A phenylalanine, the first of three in a row along a β-strand, sits at the heart of this site on the Hcp protein from Pectobacteriaceae. The starting design, a 68-residue minibinder, paired a strand of its own with that one and laid two helices over the neighboring surface. All the structures and binding effects described here came from computation, and none was measured in a laboratory.

Target sequence: MASLIYMSVTGSKQGLISSGCSTVASIGNKYQAAHEDEIFIYELTSHIMRAENVVFQPVEIRKPVDKATPLFAQALDDNEKLDCEFKFYRTAPTGNNELYFSLRLRNAIITDLRFFFPNSMTHNGMQPQESVSLKYATIEWEHVAARTSSCLFWQESSY

Starting binder: DDDDYVRIRPGEGPLRRFRAWLVAVMERLERMAEAGIDREEARRQLAIFRDNYEAFIARNPELAGLSN

Here is the predicted structure of the unmutated complex.
Amino acid sequence: MASLIYMSVTGSKQGLISSGCSTVASIGNKYQAAHEDEIFIYELTSHIMRAENVVFQPVEIRKPVDKATPLFAQALDDNEKLDCEFKFYRTAPTGNNELYFSLRLRNAIITDLRFFFPNSMTHNGMQPQESVSLKYATIEWEHVAARTSSCLFWQESSY
Amino acid sequence: DDDDYVRIRPGEGPLRRFRAWLVAVMERLERMAEAGIDREEARRQLAIFRDNYEAFIARNPELAGLSN
């Protein structure tokens, strides 16, 4: 089952950062009309584990270069607070894409940006990409279809 | 191991590093288009990067005159 991930992001200083990010002018042929003001996400990794206490790691995302790219660089430099919502879509039995899962980060900051240009001249050329590390105050999950949800608050290793 | 990358973190001249990456990518895309290597995609990506560069410089005009 293929899953599509789109992110909307609002910055405390810049406003709607994801505005226009999934347009032809922003990402080219990856455009989808239903997601024009959302950022296309290739991959999302979240790692939370239990040792003696819960140990949190920033959410790591990989995305194409789009209109948000310079705004993310600015947000890193300004330590700007971000509200990020990731919406996960799957192909429903009816054949339509359906929202089935969401993940939201509140009062997040960017701690690390990695920009890369694939050095391979492969078929159809790999596009430039970036990785973003998001340290959050709050992480929330919802399985929309099942109506189950949870929320955790980031804690530094206290004590 | 992946392709070439630039890492940007707080406190390490992040905006200067980002500008340098944008310029390097635009130069590489120009060379690819001129050489006919994936020309249509290279030109499309170049347009995206030029727009990103202009937006970035508009917010950081002091970096427009930066000599490297």
């Amino acid at each position: 089952m293929a899953s599509l991930i789109y992110m909307s992001v609002t910055g405390s200083k810049q406003g709607l950062i994801s505005s226009g990010c999934s347009t032809v002018a922003s990402i080219g042929n990856k455009y989808q009309a239903a997601h024009e003001d959302e950022i296309f996400i290739y991959e999302l990794t979240s790692h939370i584990m239990r040792a003696e206490n819960v140990v949190f790691q920033p959410v790591e995302i990989r995305k194409p270069v789009d209109k948000a790219t310079p705004l993310f660089a600015q947000a890193l430099d300004d330590n700007e607070k971000l509200d990020c919502e990731f919406k996960f879509y799957r192909t429903a039995p009816t054949g339509n894409n359906e929202l089935y899962f969401s993940l939201r980060l509140r009062n997040a900051i960017i701690t690390d940006l990695r920009f890369f240009f694939p050095n391979s001249m492969t078929h159809n050329g790999m596009q430039p990409q970036e990785s973003v590390s998001l340290k959050y105050a709050t992480i929330e999950w919802e399985h929309v279809a099942a109506r189950t949800s949870s929320c955790l608050f980031w804690q530094e290793s206290s004590y | 191991d992946d392709d070439d990358y630039v890492r940007i973190r707080p406190g390490e001249g992040p905006l200067r590093r980002f500008r340098a990456w944008l310029v390097a990518v635009m130069e590489r895309l120009e060379r690819m288009a001129e050489a006919g290597i994936d020309r249509e995609e290279a030109r499309r990506q170049l347009a995206i990067f030029r727009d990103n560069y202009e937006a970035f410089i508009a917010r950081n005009p002091e970096l427009a005159g930066l000599s490297n």

Each round altered the best design so far, called the template.

## Round 1: R9E

Carrying R9E, the binder was predicted to hold the target more weakly than the template did. In the loop after the binder's strand, R9 had rested against the target's D112. The variant could not be placed reliably, but repulsion between glutamate and that aspartate is a plausible cause. R9 stayed.

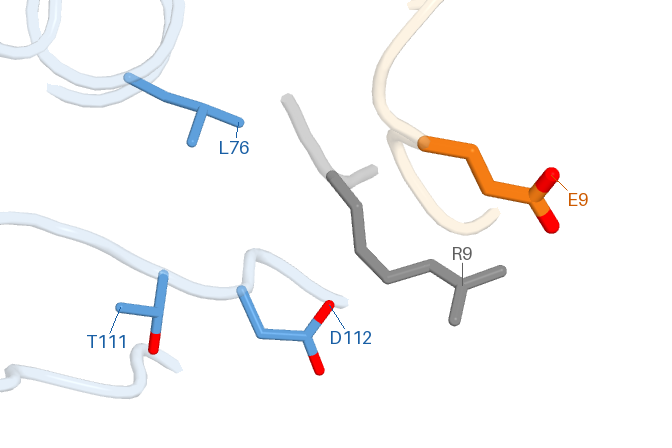
R9E, with the old side chain in gray, the new one in orange, and target residues L76, T111 and D112 in blue. These views use one predicted model apiece and draw its polar contacts as dashes; the description keeps to bonds found in a majority of the models.

## Round 2: I8L

Relative to the template, I8L made the modelled interaction stronger. This strand position kept its backbone hydrogen bond to the target's L113, while its side chain went from touching target residues L76 and F115 to touching L113 and F115. Leucine branches farther from the backbone than isoleucine, which may suit this hydrophobic patch better. The variant became the template.

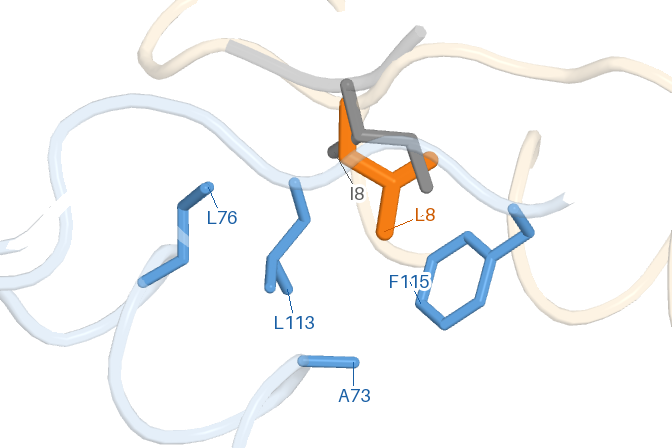
I8L with target residues A73, L76, L113 and F115.

## Round 3: R28K

Under R28K, predicted affinity held about steady. From the binder's first helix, R28 had touched the target's F117 and N119 and hydrogen bonded to the backbone of F117 and P118. Lysine kept only the packing against F117, suggesting that those hydrogen bonds added little. The template kept arginine.

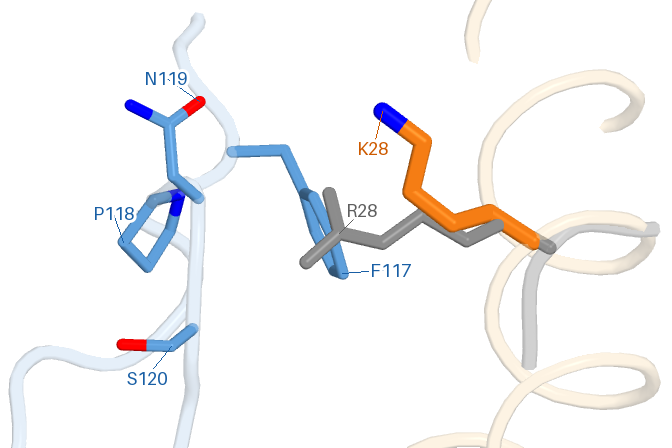
R28K with target residues F117, P118, N119 and S120.

## Round 4: F18L and R28S

According to the structural model, F18L with R28S greatly decreased binding. In the first helix, F18 had nestled among the target's T69, P70, A73 and F115, while R28 lay against its F117. Both replacements are smaller and may have given up packing, but there was no dependable model of the complex, and the blame cannot be divided. Neither was kept.

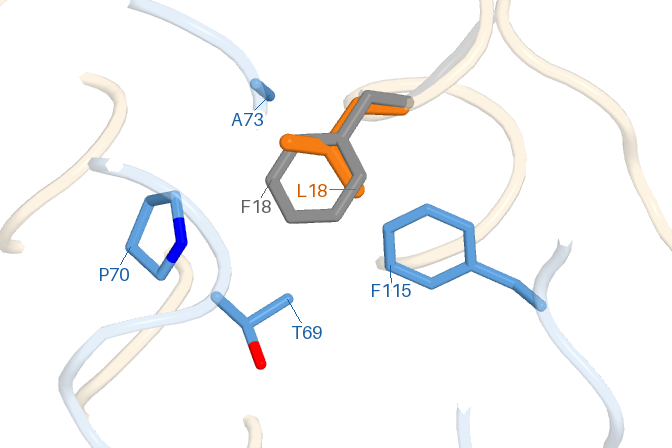
F18L with target residues T69, P70, A73 and F115.

## Round 5: D4L

D4L made the design bind far better in the prediction. At the start of the binder's strand, aspartate had only leaned on the target's F117. Leucine packed there too and restored a backbone hydrogen bond to F117 seen in the starting design. A nonpolar side chain probably sits more comfortably beside that ring, helping the strands pair.

Elsewhere, the binder's W21 gained contact with the target's F116, and the binder's Q45 hydrogen bonded to the target's Q127, while R28 lost its bonds to the target backbone. This became the template.

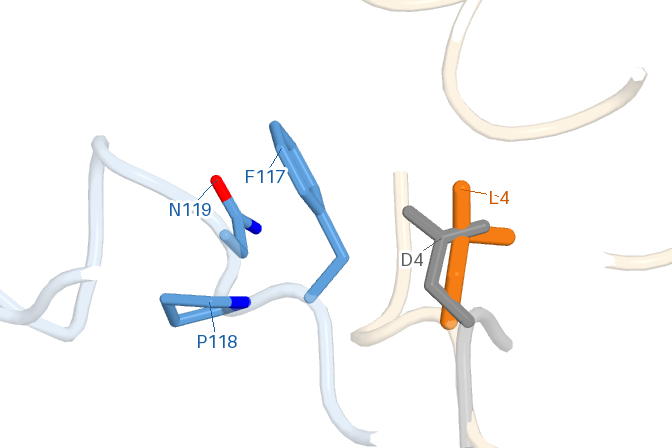
D4L with target residues F117, P118 and N119.

## Round 6: W21S

What W21S did to computed binding was reduce it sharply. The tryptophan, in the first helix, had covered the target's F115 and F116, whereas serine only grazed F117. A small polar side chain presumably left that aromatic surface poorly covered. W21 stayed.

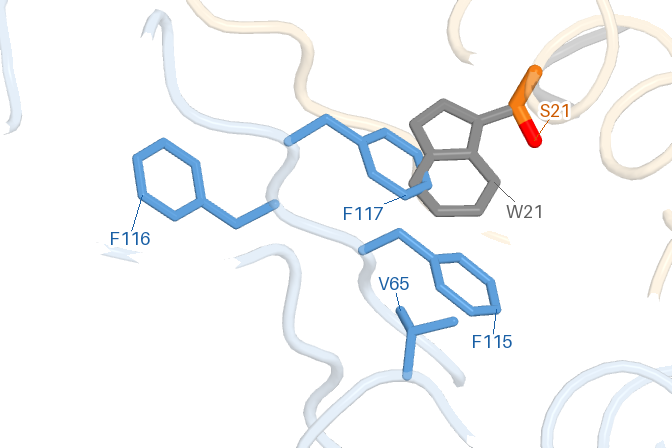
W21S with target residues V65, F115, F116 and F117.

## Round 7: D2N

With D2N, the binder formed a predicted interaction that roughly matched the template's. Near the binder's N-terminus, aspartate and asparagine alike just brushed the target's N119, so the charge seemed to matter little. The change was not adopted.

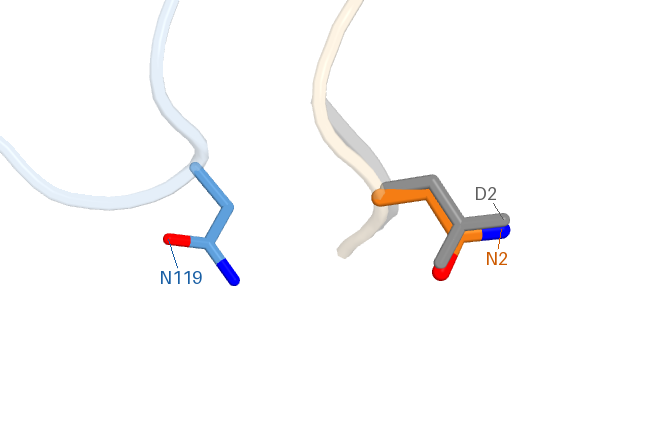
D2N with target residue N119.

## Round 8: L8F and I37F

Compared with the template, L8F with I37F made the modelled interaction far weaker. In the strand, F8 kept leucine's contacts and added the target's L76. In the loop between the binder's helices, I37 had skimmed the target's S120, and F37 found no lasting partner. Crowding is possible, but these contacts neither explain the loss nor single out a change. Both were dropped.

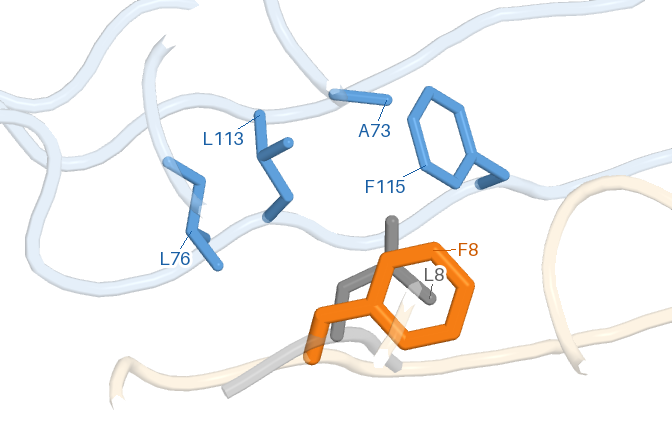
L8F with target residues A73, L76, L113 and F115.

## Round 9: D3L and R28F

Under D3L and R28F, expected affinity fell steeply. Just before the binder's strand, D3 had touched the target's F116 and P118 and hydrogen bonded to the backbone of N119, while leucine made only glancing contacts. F28 met the target's F117 as arginine had, and the binder's Q45 moved its hydrogen bond from the target's Q127 to the backbone of M126. A looser N-terminus or an awkward ring at position 28 could be responsible. The template stood.

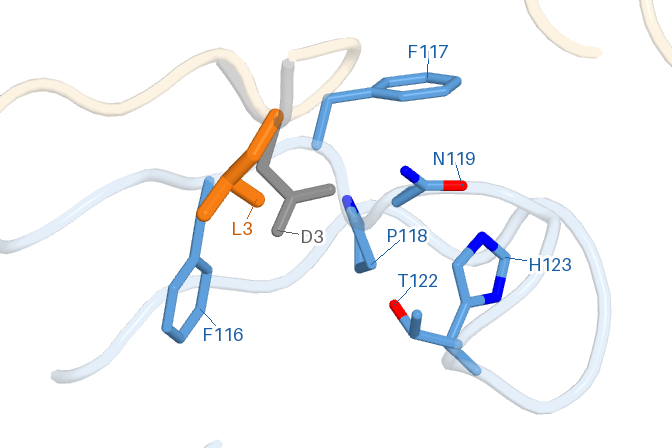
D3L with target residues including F116, F117, P118 and N119.

## Round 10: L8K

The structural model indicated that L8K greatly decreased binding. Leucine had sat against the target's L113 and F115, and the variant had no trustworthy placement. The likely problem was the cost of burying a charge among hydrophobic side chains. L8 stayed.

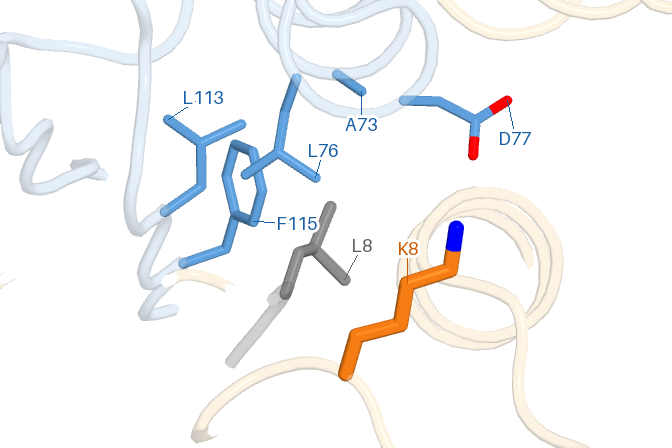
L8K laid onto the earlier design's pose, with target residues A73, L76, D77, L113 and F115.

## Round 11: F56W

F56W made the design bind far worse in the model. Both rings reached from the second helix to the target's P70, but the binder's Q45 and I48 lost their packing against target residues P128 and I27, respectively. The larger ring may have nudged the helix out of position. F56 was retained.

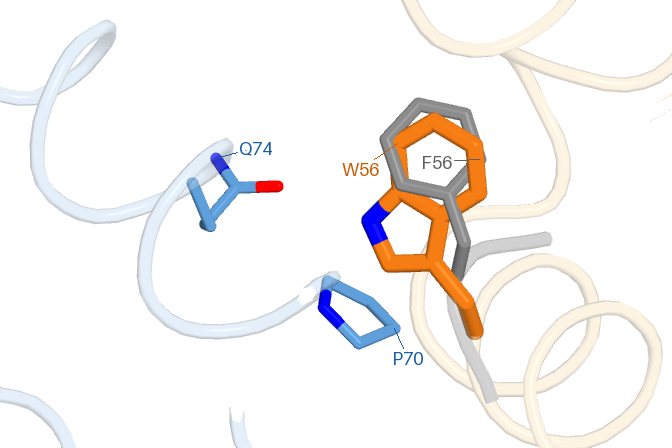
F56W with target residues P70 and Q74.

## Round 12: Y5W

What Y5W did to predicted binding was essentially nothing. This strand position traded contact with the target's R114 for contact with F116, and the binder's L8 picked up the target's A73. The exchange was apparently an even one, and Y5 stayed.

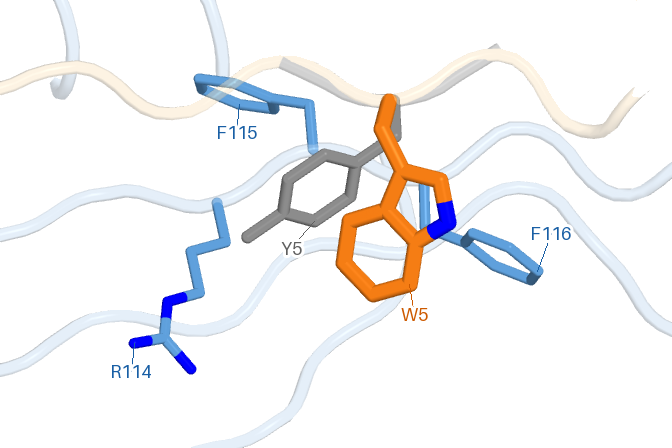
Y5W with target residues R114, F115 and F116.

## Round 13: L8F

Carrying L8F alone, the binder formed a far weaker computed interaction than the template. Phenylalanine again kept leucine's contacts with the target's L113 and F115 and added L76, so touching more of the target was no guide to the outcome. The ring may be too bulky for the space. This change was enough to produce a large loss without I37F, and it was discarded.

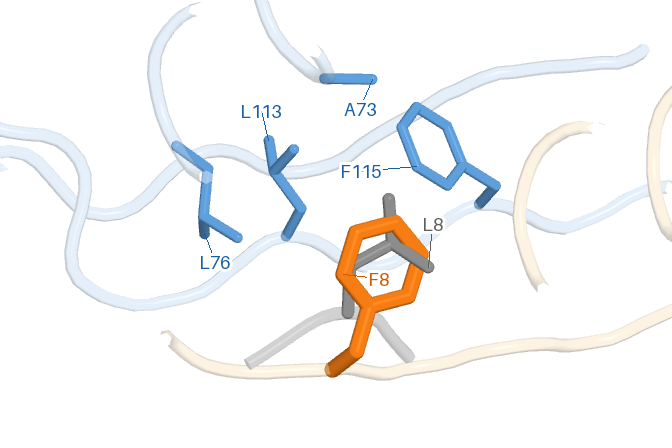
L8F with target residues A73, L76, L113 and F115.

## Round 14: D3P and A55T

Relative to the template, D3P with A55T strengthened the predicted interaction. P3 gave up aspartate's hydrogen bond but lay against the target's F116 and N119. In the second helix, T55 settled onto the target's P70, which alanine had hardly reached. The binder's D51 also gained a salt bridge to the target's K67, while its F56 eased away from P70 and its D1 lost a backbone hydrogen bond to N119.

Proline may have stiffened the lead-in to the strand, and threonine may have filled a gap, but neither was tested alone. Both entered the template.

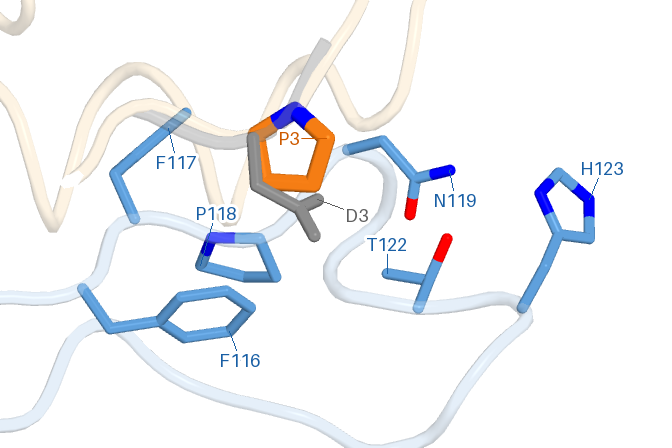
D3P with target residues including F116, F117, P118 and N119.

## Round 15: D2N

Under D2N, modelled affinity held about steady on this template too. Either residue made only faint contact with the target's N119. The binder's P3 lost its packing on N119 and its Q45 lost the hydrogen bond to the target's Q127, with no evident net cost. D2 remained.

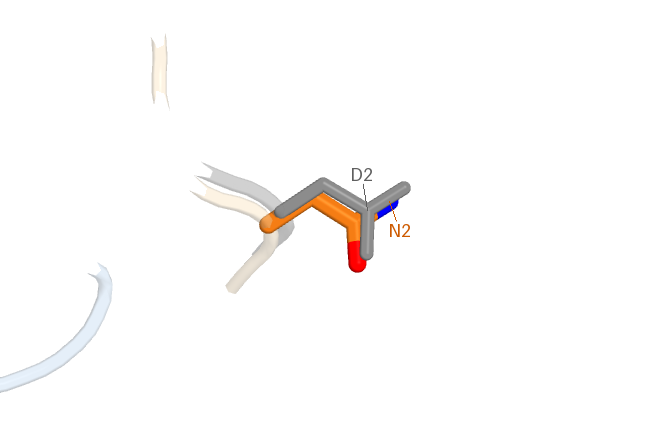
D2N, with no target residue close enough to be drawn.

## Round 16: F56L

According to the structural model, F56L left binding largely unaffected. By now F56 in the second helix only grazed the target's P70, and leucine did the same. With the binder's T55 covering that proline, the ring may have been dispensable. The template was unchanged.

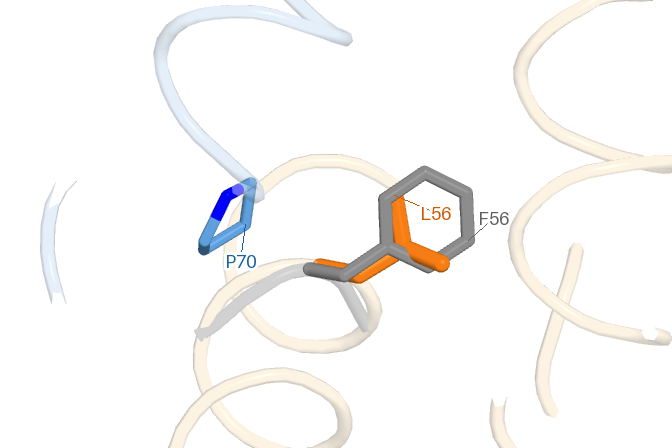
F56L with target residue P70.

## What this target wants

The best design came from round 14. It carried D3P, D4L, I8L and A55T, and was predicted to bind far better than the start, with a confidently modelled interface.

Final binder: DDPLYVRLRPGEGPLRRFRAWLVAVMERLERMAEAGIDREEARRQLAIFRDNYETFIARNPELAGLSN

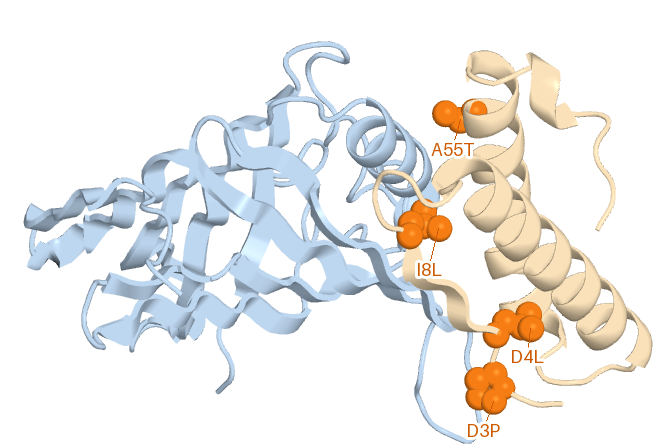
The whole final complex, with the target in pale blue, the binder in pale orange, and side chains that differ from the start as orange spheres.

The predictions favor a binder strand whose positions 4, 6 and 8 form backbone hydrogen bonds with the target's F117, F115 and L113. They prefer leucine to aspartate at position 4, and leucine to isoleucine at position 8, where phenylalanine and lysine are best avoided. Near the target's D112 they favor arginine: the binder's R7 formed a salt bridge there, and glutamate in place of R9 fared worse.

In the first helix, the models favor large aromatic side chains over the target's F115. Shrinking the binder's W21 to serine was very costly, and its F18 looks worth keeping, though it was never changed alone. Position 28 accepted arginine or lysine beside the target's F117, while serine and phenylalanine appeared only in pairs that fared badly.

The second helix supplied polar contacts and covered the target's P70. Here the predictions favor threonine at binder position 55, in combination with proline at position 3, and phenylalanine or leucine over tryptophan at position 56. They leave some freedom at the edges, accepting aspartate or asparagine at position 2 and tyrosine or tryptophan at position 5.